Target, an actinomycete DUF2716 domain-containing protein: MTQHDRAWEAMPDEESHAHWTEFIARHGFRPGVRPEDWPALDEPVPSVTYDLTPLFEAVEPESTAVLDRLERLVLAALTEAFPVGERLAVLDWQHTGHWFRPQLASDAPWPVPAFPNGDYHLFLTEDMTDGLLGHPWERTLCVFGPRLTATLVPRLSWLPVTRSRQPGGPGRAQPSDSADGR

Starting binder, a 69-residue minibinder: MRIIIKVEESEDGKYYSASVLIILEKDGKEKYYVRELKFYKSLGINSKEKAYEFALEKALFEARRLLRQ

Computed backbone of the complex, before any changes:
């Protein structure tokens, strides 16, 4: 068994910090433990943010089962959304970040789970258009971007929704308050 | 149970270092949780008070987990 067959490759700390810095710049990420500081980012369009409180409150043996369910549904959605050869940046706020290739995932435990187990956990495409952010204090999972929402939202109907940002809804985004009034 | 948190700014000014120690007695045994946390200013932690808030929340999360064991 070789290190090169694995789905996961650790990043040097400087590289993961650069990804966090870019994520902050692109999506307005802001850490906070209090409700007045939430949401932790400028939630993109499209996005759906799920309430993970049921998972935080689960007790054994149900807690193991429901976390396993979430991980497998996330893996299936990532595999469907992103082709062979595409890798994701997986960032763990206080810890080592990784490159992740979902198509190569095994049954081995993930070094960074989608469940935000005491830290922000962030899965991103390289262009940062699609991803998911686990918020450990709000107890939410924000799924964003057109590719990942298309594959993961259908798999998460069993979770309550906290917020949703949809294109083409009642309030279309406009570039400005210009004279054309659109 | 005792939770001891000390927060210091790093010498290079780039982050806050928080030492977290939890000491609890359960079933006649003493359990320990020891962790050093780094809260980088570039990642949005721009005061000692904010670093302490996060360290406290992580300590409380771990304390609840230890009590359930």
């Amino acid at each position: 068994m070789t290190q090169h067959d694995r789905a996961w490759e650790a990043m040097p700390d400087e590289e993961s910090h650069a990804h966090w810095t870019e994520f902050i710049a692109r999506h307005g990420f802001r850490p906070g433990v209090r409700p007045e500081d939430w949401p932790a980012l400028d939630e993109p369009v499209p996005s759906v943010t799920y309430d993970l409180t049921p998972l935080f409150e689960a007790v054994e043996p149900e807690s193991t089962a429901v976390l396993d369910r979430l991980e497998r549904l996330v893996l299936a959605a990532l595999t469907e959304a992103f082709p062979v050869g595409e890798r994701l940046a997986v960032l763990d706020w206080q810890h080592t970040g990784h490159w992740f290739r979902p198509q190569l995932a095994s049954d081995a435990p993930w070094p960074v789970p989608a469940f935000p187990n005491g830290d922000y956990h962030l899965f991103l495409t390289e262009d940062m258009t699609d991803g998911l952010l686990g918020h450990p204090w709000e107890r939410t999972l924000c799924v964003f971007g057109p590719r990942l929402t298309a594959t993961l939202v259908p798999r998460l109907s069993w979770l309550p929704v906290t917020r949703s940002r949809q294109p083409g809804g009642p309030g279309r985004a406009q570039p400005s308050d210009s004279a054309d009034g659109r | 149970m005792r939770i001891i948190i000390k927060v210091e700014e790093s010498e290079d000014g780039k982050y806050y270092s928080a030492s977290v120690l939890i000491i609890l007695e359960k079933d006649g045994k003493e359990k320990y949780y020891v962790r050093e946390l780094k809260f980088y200013k570039s990642l949005g932690i721009n005061s000692k008070e904010k670093a302490y808030e996060f360290a406290l929340e992580k300590a409380l999360f771990e304390a609840r987990r230890l009590l359930r064991q």

The site on the target includes helical residues His17, Trp20, Thr21, Ile24 and Phe56, strand residue Arg139, and loops bearing Pro31 to Arg34, Trp93, Gln94, Asn117 to Tyr120 and Trp137. The binder meets it with its third strand, the following loop and its helix.

All structures and binding effects here are computed, not measured. Each variant mutates the baseline, the best binder so far, and is compared with it.

## Variant 1

What happens when binder phenylalanine 54, in the helix, changes to leucine?

Prediction: The computed effect is strongly unfavorable. Phe54 lies against target Pro31, Gly32, Val33, Trp93 and Trp137, whereas the leucine variant has no reliable bound position. A branched side chain probably cannot replace a flat ring here.

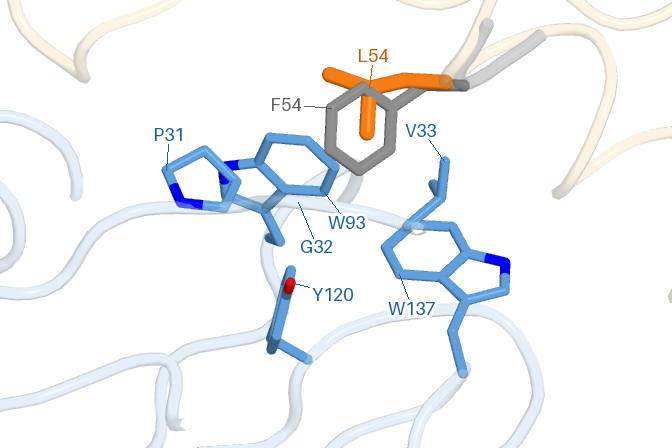
Phenylalanine 54 to leucine near target Pro31, Val33, Trp93 and Trp137, with the old side chain gray, the new one orange and target residues blue. In every panel, a dashed line is a polar contact in that particular model; the text follows the consensus of the predictions, so the two can differ.

## Variant 2

How does the binder fare with glycine 44 to phenylalanine, in the loop, and glutamate 53 to leucine, in the helix?

Prediction: It ranks far lower. Gly44 only grazes target Pro31, while Glu53 forms a salt bridge with target Arg34. The variant cannot be placed with confidence; added bulk, lost charge or both could be responsible.

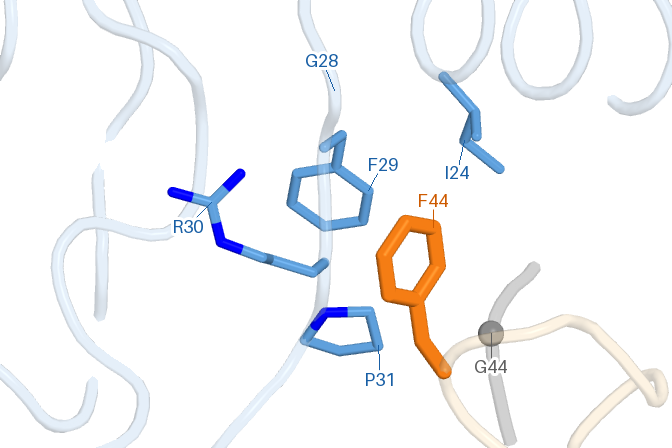
Glycine 44 to phenylalanine, overlaid on the baseline pose, near target Ile24, Phe29 and Pro31.

## Variant 3

What follows from phenylalanine 39 to isoleucine, in the binder's third strand, with leucine 43 to methionine in the loop?

Prediction: The pair is expected to reduce affinity sharply. Phe39 rests on target Trp93 and Gln94, and Leu43 on target Trp20 and Trp93. No dependable complex emerges. Both replacements are hydrophobic, suggesting that shape matters around Trp93, though neither is tested alone.

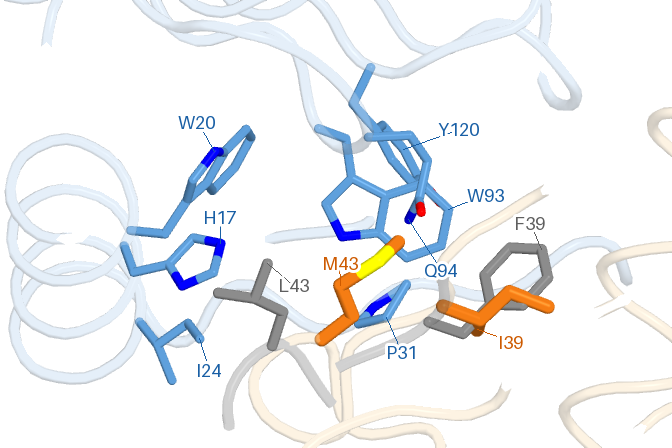
Phenylalanine 39 to isoleucine and leucine 43 to methionine, overlaid on the baseline pose, near target Trp20, Trp93 and Gln94.

## Variant 4

What about binder lysine 38 to asparagine, in the third strand, with glutamate 53 to valine?

Prediction: The predicted effect is negative, and the binding geometry becomes uncertain. Lys38 makes a backbone hydrogen bond to target Gln94, which asparagine could in principle keep. Valine cannot form a salt bridge with target Arg34, making it the likelier cause, although the mutations are not separated.

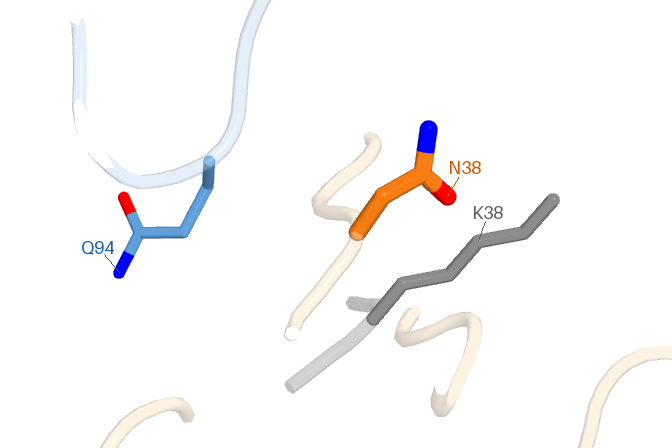
Lysine 38 to asparagine beside target Gln94.

## Variant 5

What does binder glutamate 53 to tyrosine do on its own?

Prediction: This variant ranks much lower, with no convincing docked arrangement. Tyrosine can hydrogen-bond but is uncharged, so the result suggests that the ionic pairing with target Arg34 helps position the helix.

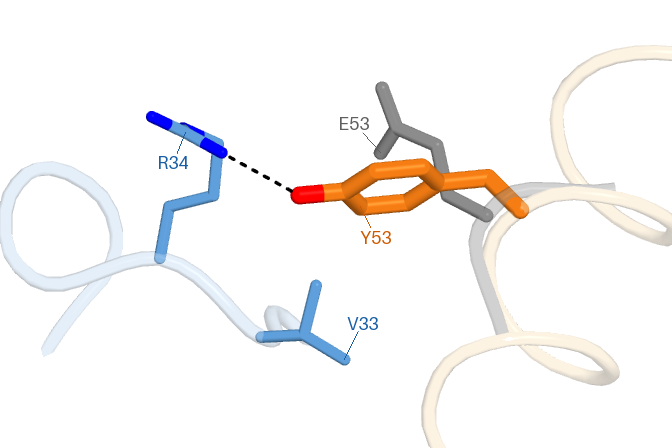
Glutamate 53 to tyrosine near target Val33 and Arg34.

## Variant 6

One helical turn along, what is the effect of binder glutamate 57 to methionine?

Prediction: The mutation is computed to be favorable. Both side chains contact target Val33 and Trp137. Methionine plausibly suits these nonpolar neighbors better, covering them without bringing a charge along. Met57 joins the baseline.

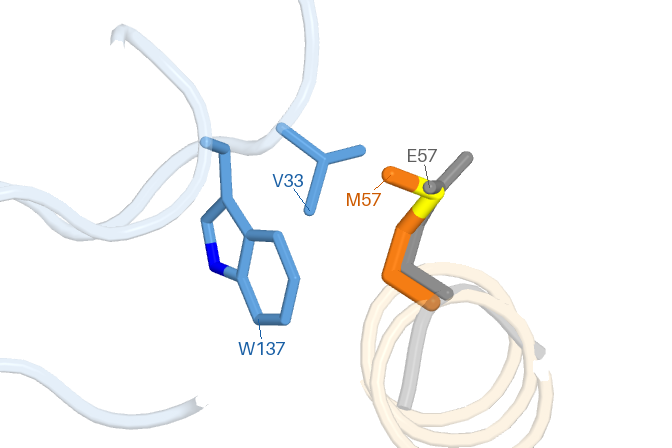
Glutamate 57 to methionine near target Val33 and Trp137.

## Variant 7

How does the binder's loop respond to glycine 44 to leucine?

Prediction: The predicted effect is strongly negative. Gly44 just brushes target Ile24 and Pro31, and with leucine the model finds no trustworthy pose. There may be too little room for a bulky side chain, or the loop may need glycine's backbone freedom. Either would also fit the phenylalanine in variant 2.

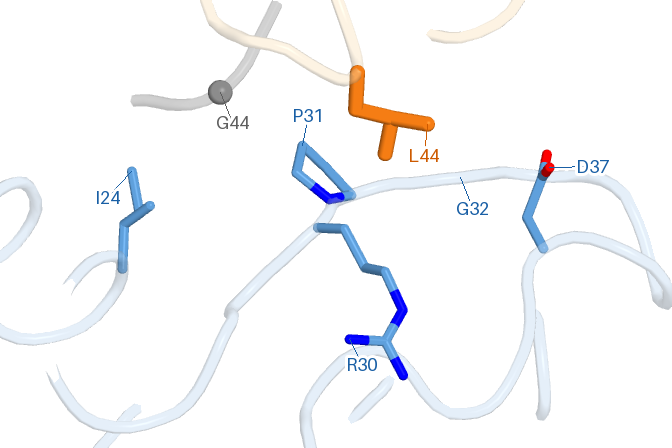
Glycine 44 to leucine, overlaid on the baseline pose, near target Ile24, Arg30 and Pro31.

## Variant 8

What comes of arginine 2 to lysine, in the binder's first strand, with lysine 58 to arginine in the helix?

Prediction: The ranking is essentially unchanged, so the baseline stays. Position 2 has no lasting target contact either way. Arg58 keeps the salt bridge to target Asp119 and leans on Gly118, but loses lysine's hydrogen bond to the Gly118 backbone and its contact with Trp137. Elsewhere, binder Leu37 and Lys38 engage target Gln94, while binder Arg64 approaches the like-charged target Arg139.

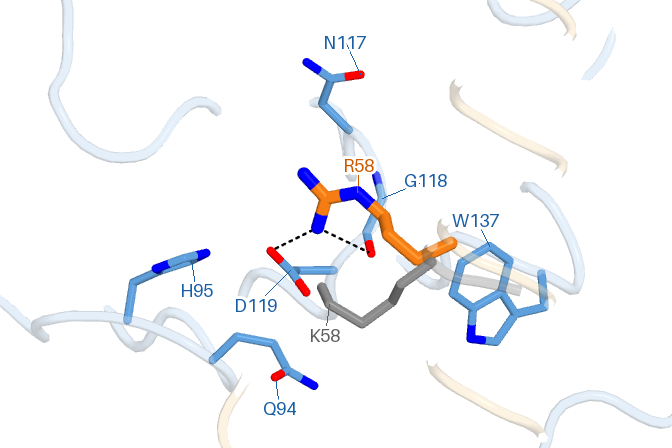
Lysine 58 to arginine near target Gly118, Asp119 and Trp137.

## Variant 9

What if binder phenylalanine 39 changes to lysine?

Prediction: Affinity is expected to fall. Phenylalanine nestles against target Trp93 and Gln94, while the lysine variant's placement is unresolved. A flexible, charged chain is probably a poor substitute for a ring beside tryptophan.

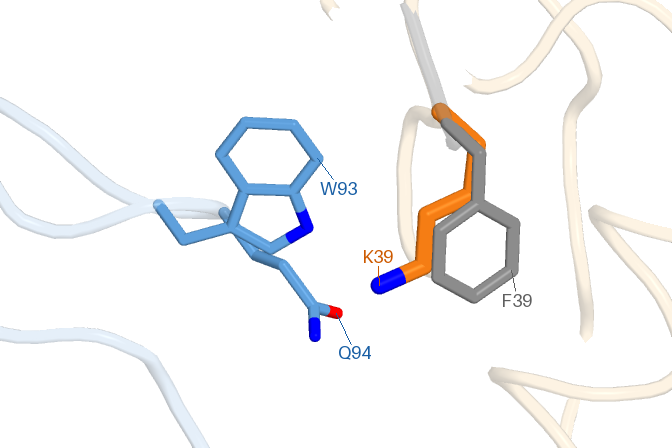
Phenylalanine 39 to lysine near target Trp93 and Gln94.

## Variant 10

What is the result of binder glutamate 53 to arginine?

Prediction: It is computed to be highly unfavorable, and no credible pose remains. The salt bridge to target Arg34 is no longer possible, and repulsion may add to the loss. Every variant that removes this acid ranks lower, pointing to the negative charge as the useful feature.

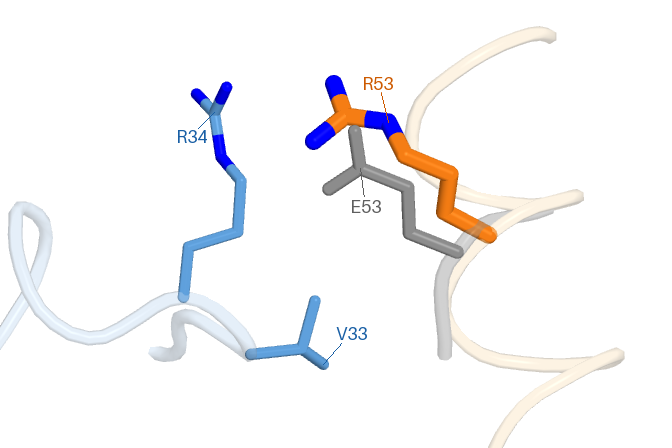
Glutamate 53 to arginine near target Val33 and Arg34.

## Variant 11

How does isoleucine 45 to phenylalanine, in the binder's loop, compare?

Prediction: It ranks about level with the baseline and is not kept. Either residue sits against target Pro31 and Trp93, so this spot seems to accept different hydrophobic shapes. Binder Phe39 loses its contact with Trp93, while binder Arg35 gains a hydrogen bond to target His95, and binder Leu37 and Lys38 reach target Gln94.

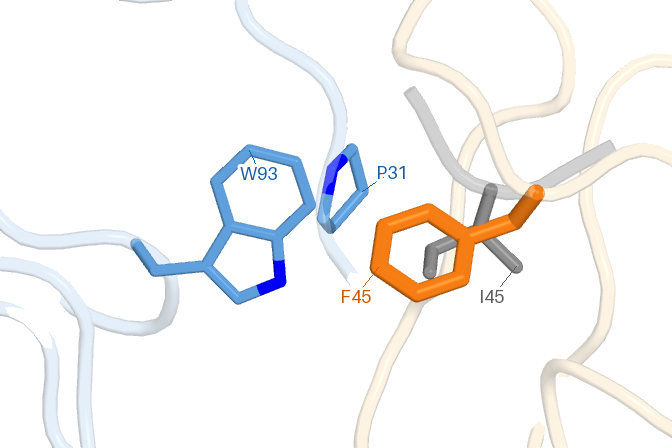
Isoleucine 45 to phenylalanine near target Pro31 and Trp93.

## Variant 12

What happens with phenylalanine 54 to lysine and phenylalanine 61 to aspartate, both in the binder's helix?

Prediction: A large drop in affinity is expected. In the baseline, Phe54 is surrounded by target Pro31 to Val33, Trp93, Tyr120 and Trp137, and Phe61 covers target Asn117 and Gly118. The variant has no well-defined bound position. Replacing rings with charges probably disrupts packing, but the blame cannot be divided.

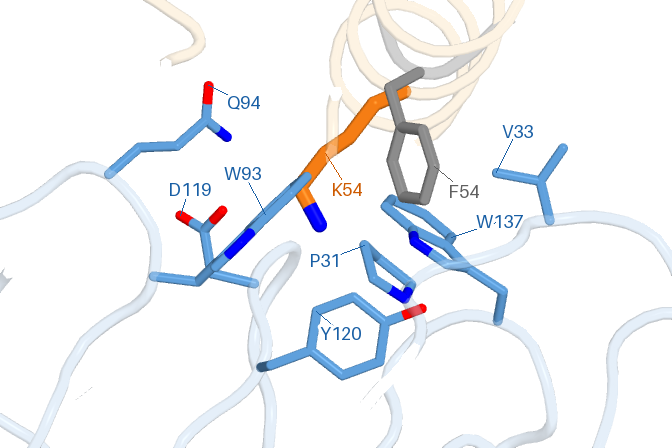
Phenylalanine 54 to lysine, overlaid on the baseline pose, near target Pro31, Trp93, Tyr120 and Trp137.

## Variant 13

What does binder lysine 58 to arginine do by itself?

Prediction: The computed effect is neutral, and Lys58 stays. Arginine keeps the salt bridge with target Asp119 and, this time, the hydrogen bond to the target's Gly118 backbone, while trading packing on Trp137 for Gly118. Binder Leu37 and Phe61 pick up target Gln94 and Phe56, respectively, and binder Arg64 again nears target Arg139. Either positive side chain appears to serve.

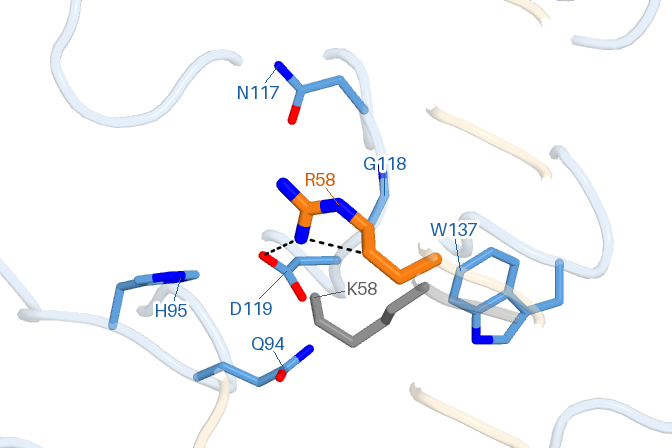
Lysine 58 to arginine near target Asn117, Gly118, Asp119 and Trp137.

## Variant 14

How does the binder fare with phenylalanine 54 to histidine?

Prediction: The mutation is expected to enhance affinity greatly. Histidine still packs against target Pro31, Gly32, Val33 and Trp93. It gives up Trp137 but hydrogen-bonds to target Tyr120, which phenylalanine only touches. Unlike leucine or lysine, it keeps a flat ring, and it adds a polar partner for the tyrosine hydroxyl, a combination that likely explains the gain. His54 enters the baseline.

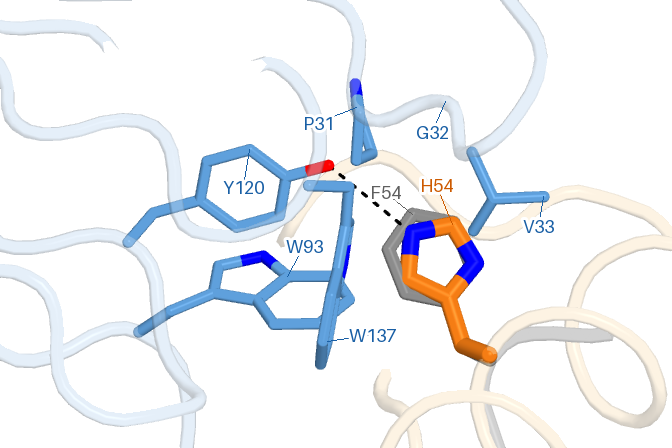
Phenylalanine 54 to histidine near target Pro31, Val33, Trp93 and Tyr120.

## Variant 15

What is the effect of binder lysine 38 to threonine?

Prediction: The ranking hardly moves, and the baseline is retained. Both residues only skim target Gln94. This side chain seems to matter little, consistent with position 53 driving the loss in variant 4.

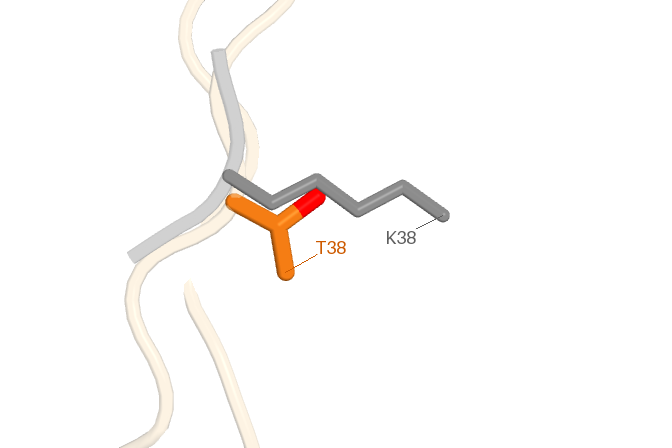
Lysine 38 to threonine, with no target residue close enough to be drawn.

## Variant 16

What follows from binder phenylalanine 39 to tyrosine together with serine 42 to aspartate, in the loop?

Prediction: The predicted effect is positive. Ser42 barely reaches target His17, Thr21 and Ile24, whereas Asp42 presses against His17 and hydrogen-bonds to it, a natural role for a carboxylate. Tyr39 stays aromatic but touches target Trp93 and Gln94 more lightly than phenylalanine. Binder Leu43 gains contact with target Thr21 and loses a backbone hydrogen bond to Trp93, while binder Leu37 and Lys38 engage Gln94. The His17 bond is a plausible source of the gain, but neither mutation is isolated. Both are carried forward.

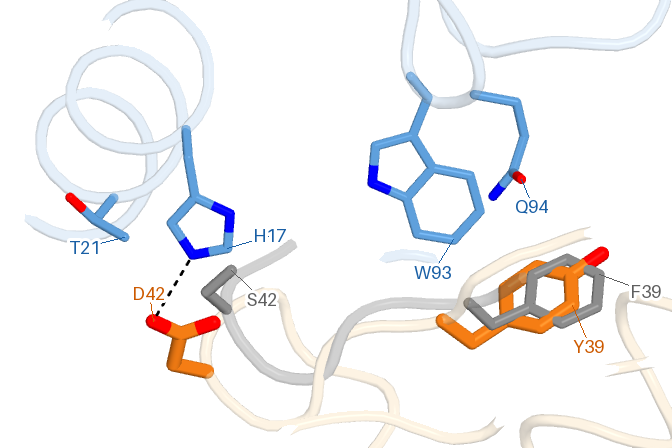
Serine 42 to aspartate and phenylalanine 39 to tyrosine near target His17, Thr21, Trp93 and Gln94.

## Variant 17

What does binder arginine 2 to lysine do alone?

Prediction: No appreciable change is computed, and Arg2 stays. The mutation preserves the charge, and neither side chain makes a persistent contact with the target.

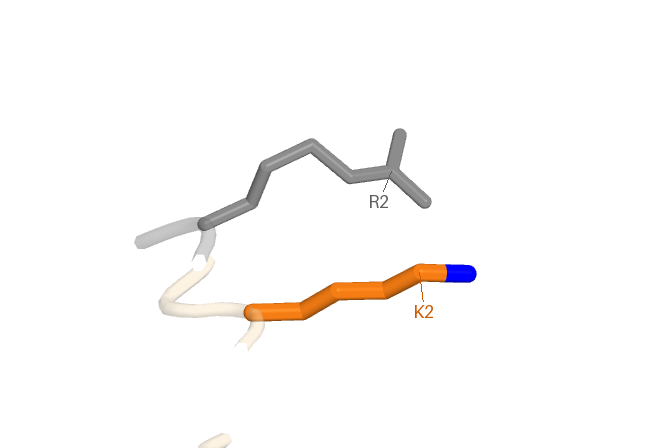
Arginine 2 to lysine, with no target residue near enough to be drawn.

## The resulting binder

Variant 16 is the best overall, combining Tyr39, Asp42, His54 and Met57. It ranks far higher than the starting binder, and its interface is predicted with confidence.

Its sequence: MRIIIKVEESEDGKYYSASVLIILEKDGKEKYYVRELKYYKDLGINSKEKAYEHALMKALFEARRLLRQ

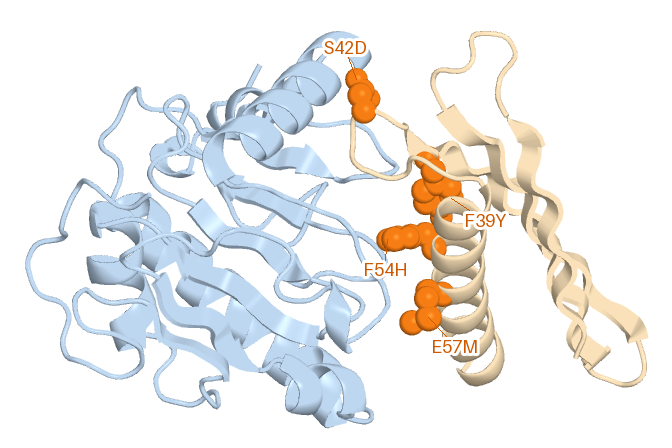
The whole complex, with the target pale blue, the binder pale orange and side chains that differ from the start as orange spheres.

## What this target wants

Along the binder's helix, the predictions favor histidine at 54, a ring that packs on target Pro31 to Val33 and hydrogen-bonds to Tyr120. They favor methionine at 57 against target Val33 and Trp137, and lysine or arginine at 58 facing target Asp119. Binder Phe61 covers target Phe56, Asn117, Gly118 and Trp137, though it is never varied alone. Glutamate is preferred at 53, even though its salt bridge to target Arg34 is not among the best design's modelled contacts.

In the binder's strand and loop, the predictions favor an aromatic residue at 39, paired as tyrosine with aspartate at 42 beside target His17. Binder Leu43 spans target His17, Trp20, Thr21, Ile24 and Trp93. Glycine suits 44, and isoleucine or phenylalanine at 45 covers target Pro31 and Trp93. Positions 2 and 38 accept lysine and threonine, respectively, without gain.

The predictions argue against bulk at 44, removing the acid at 53, losing the ring at 54 and placing lysine at 39.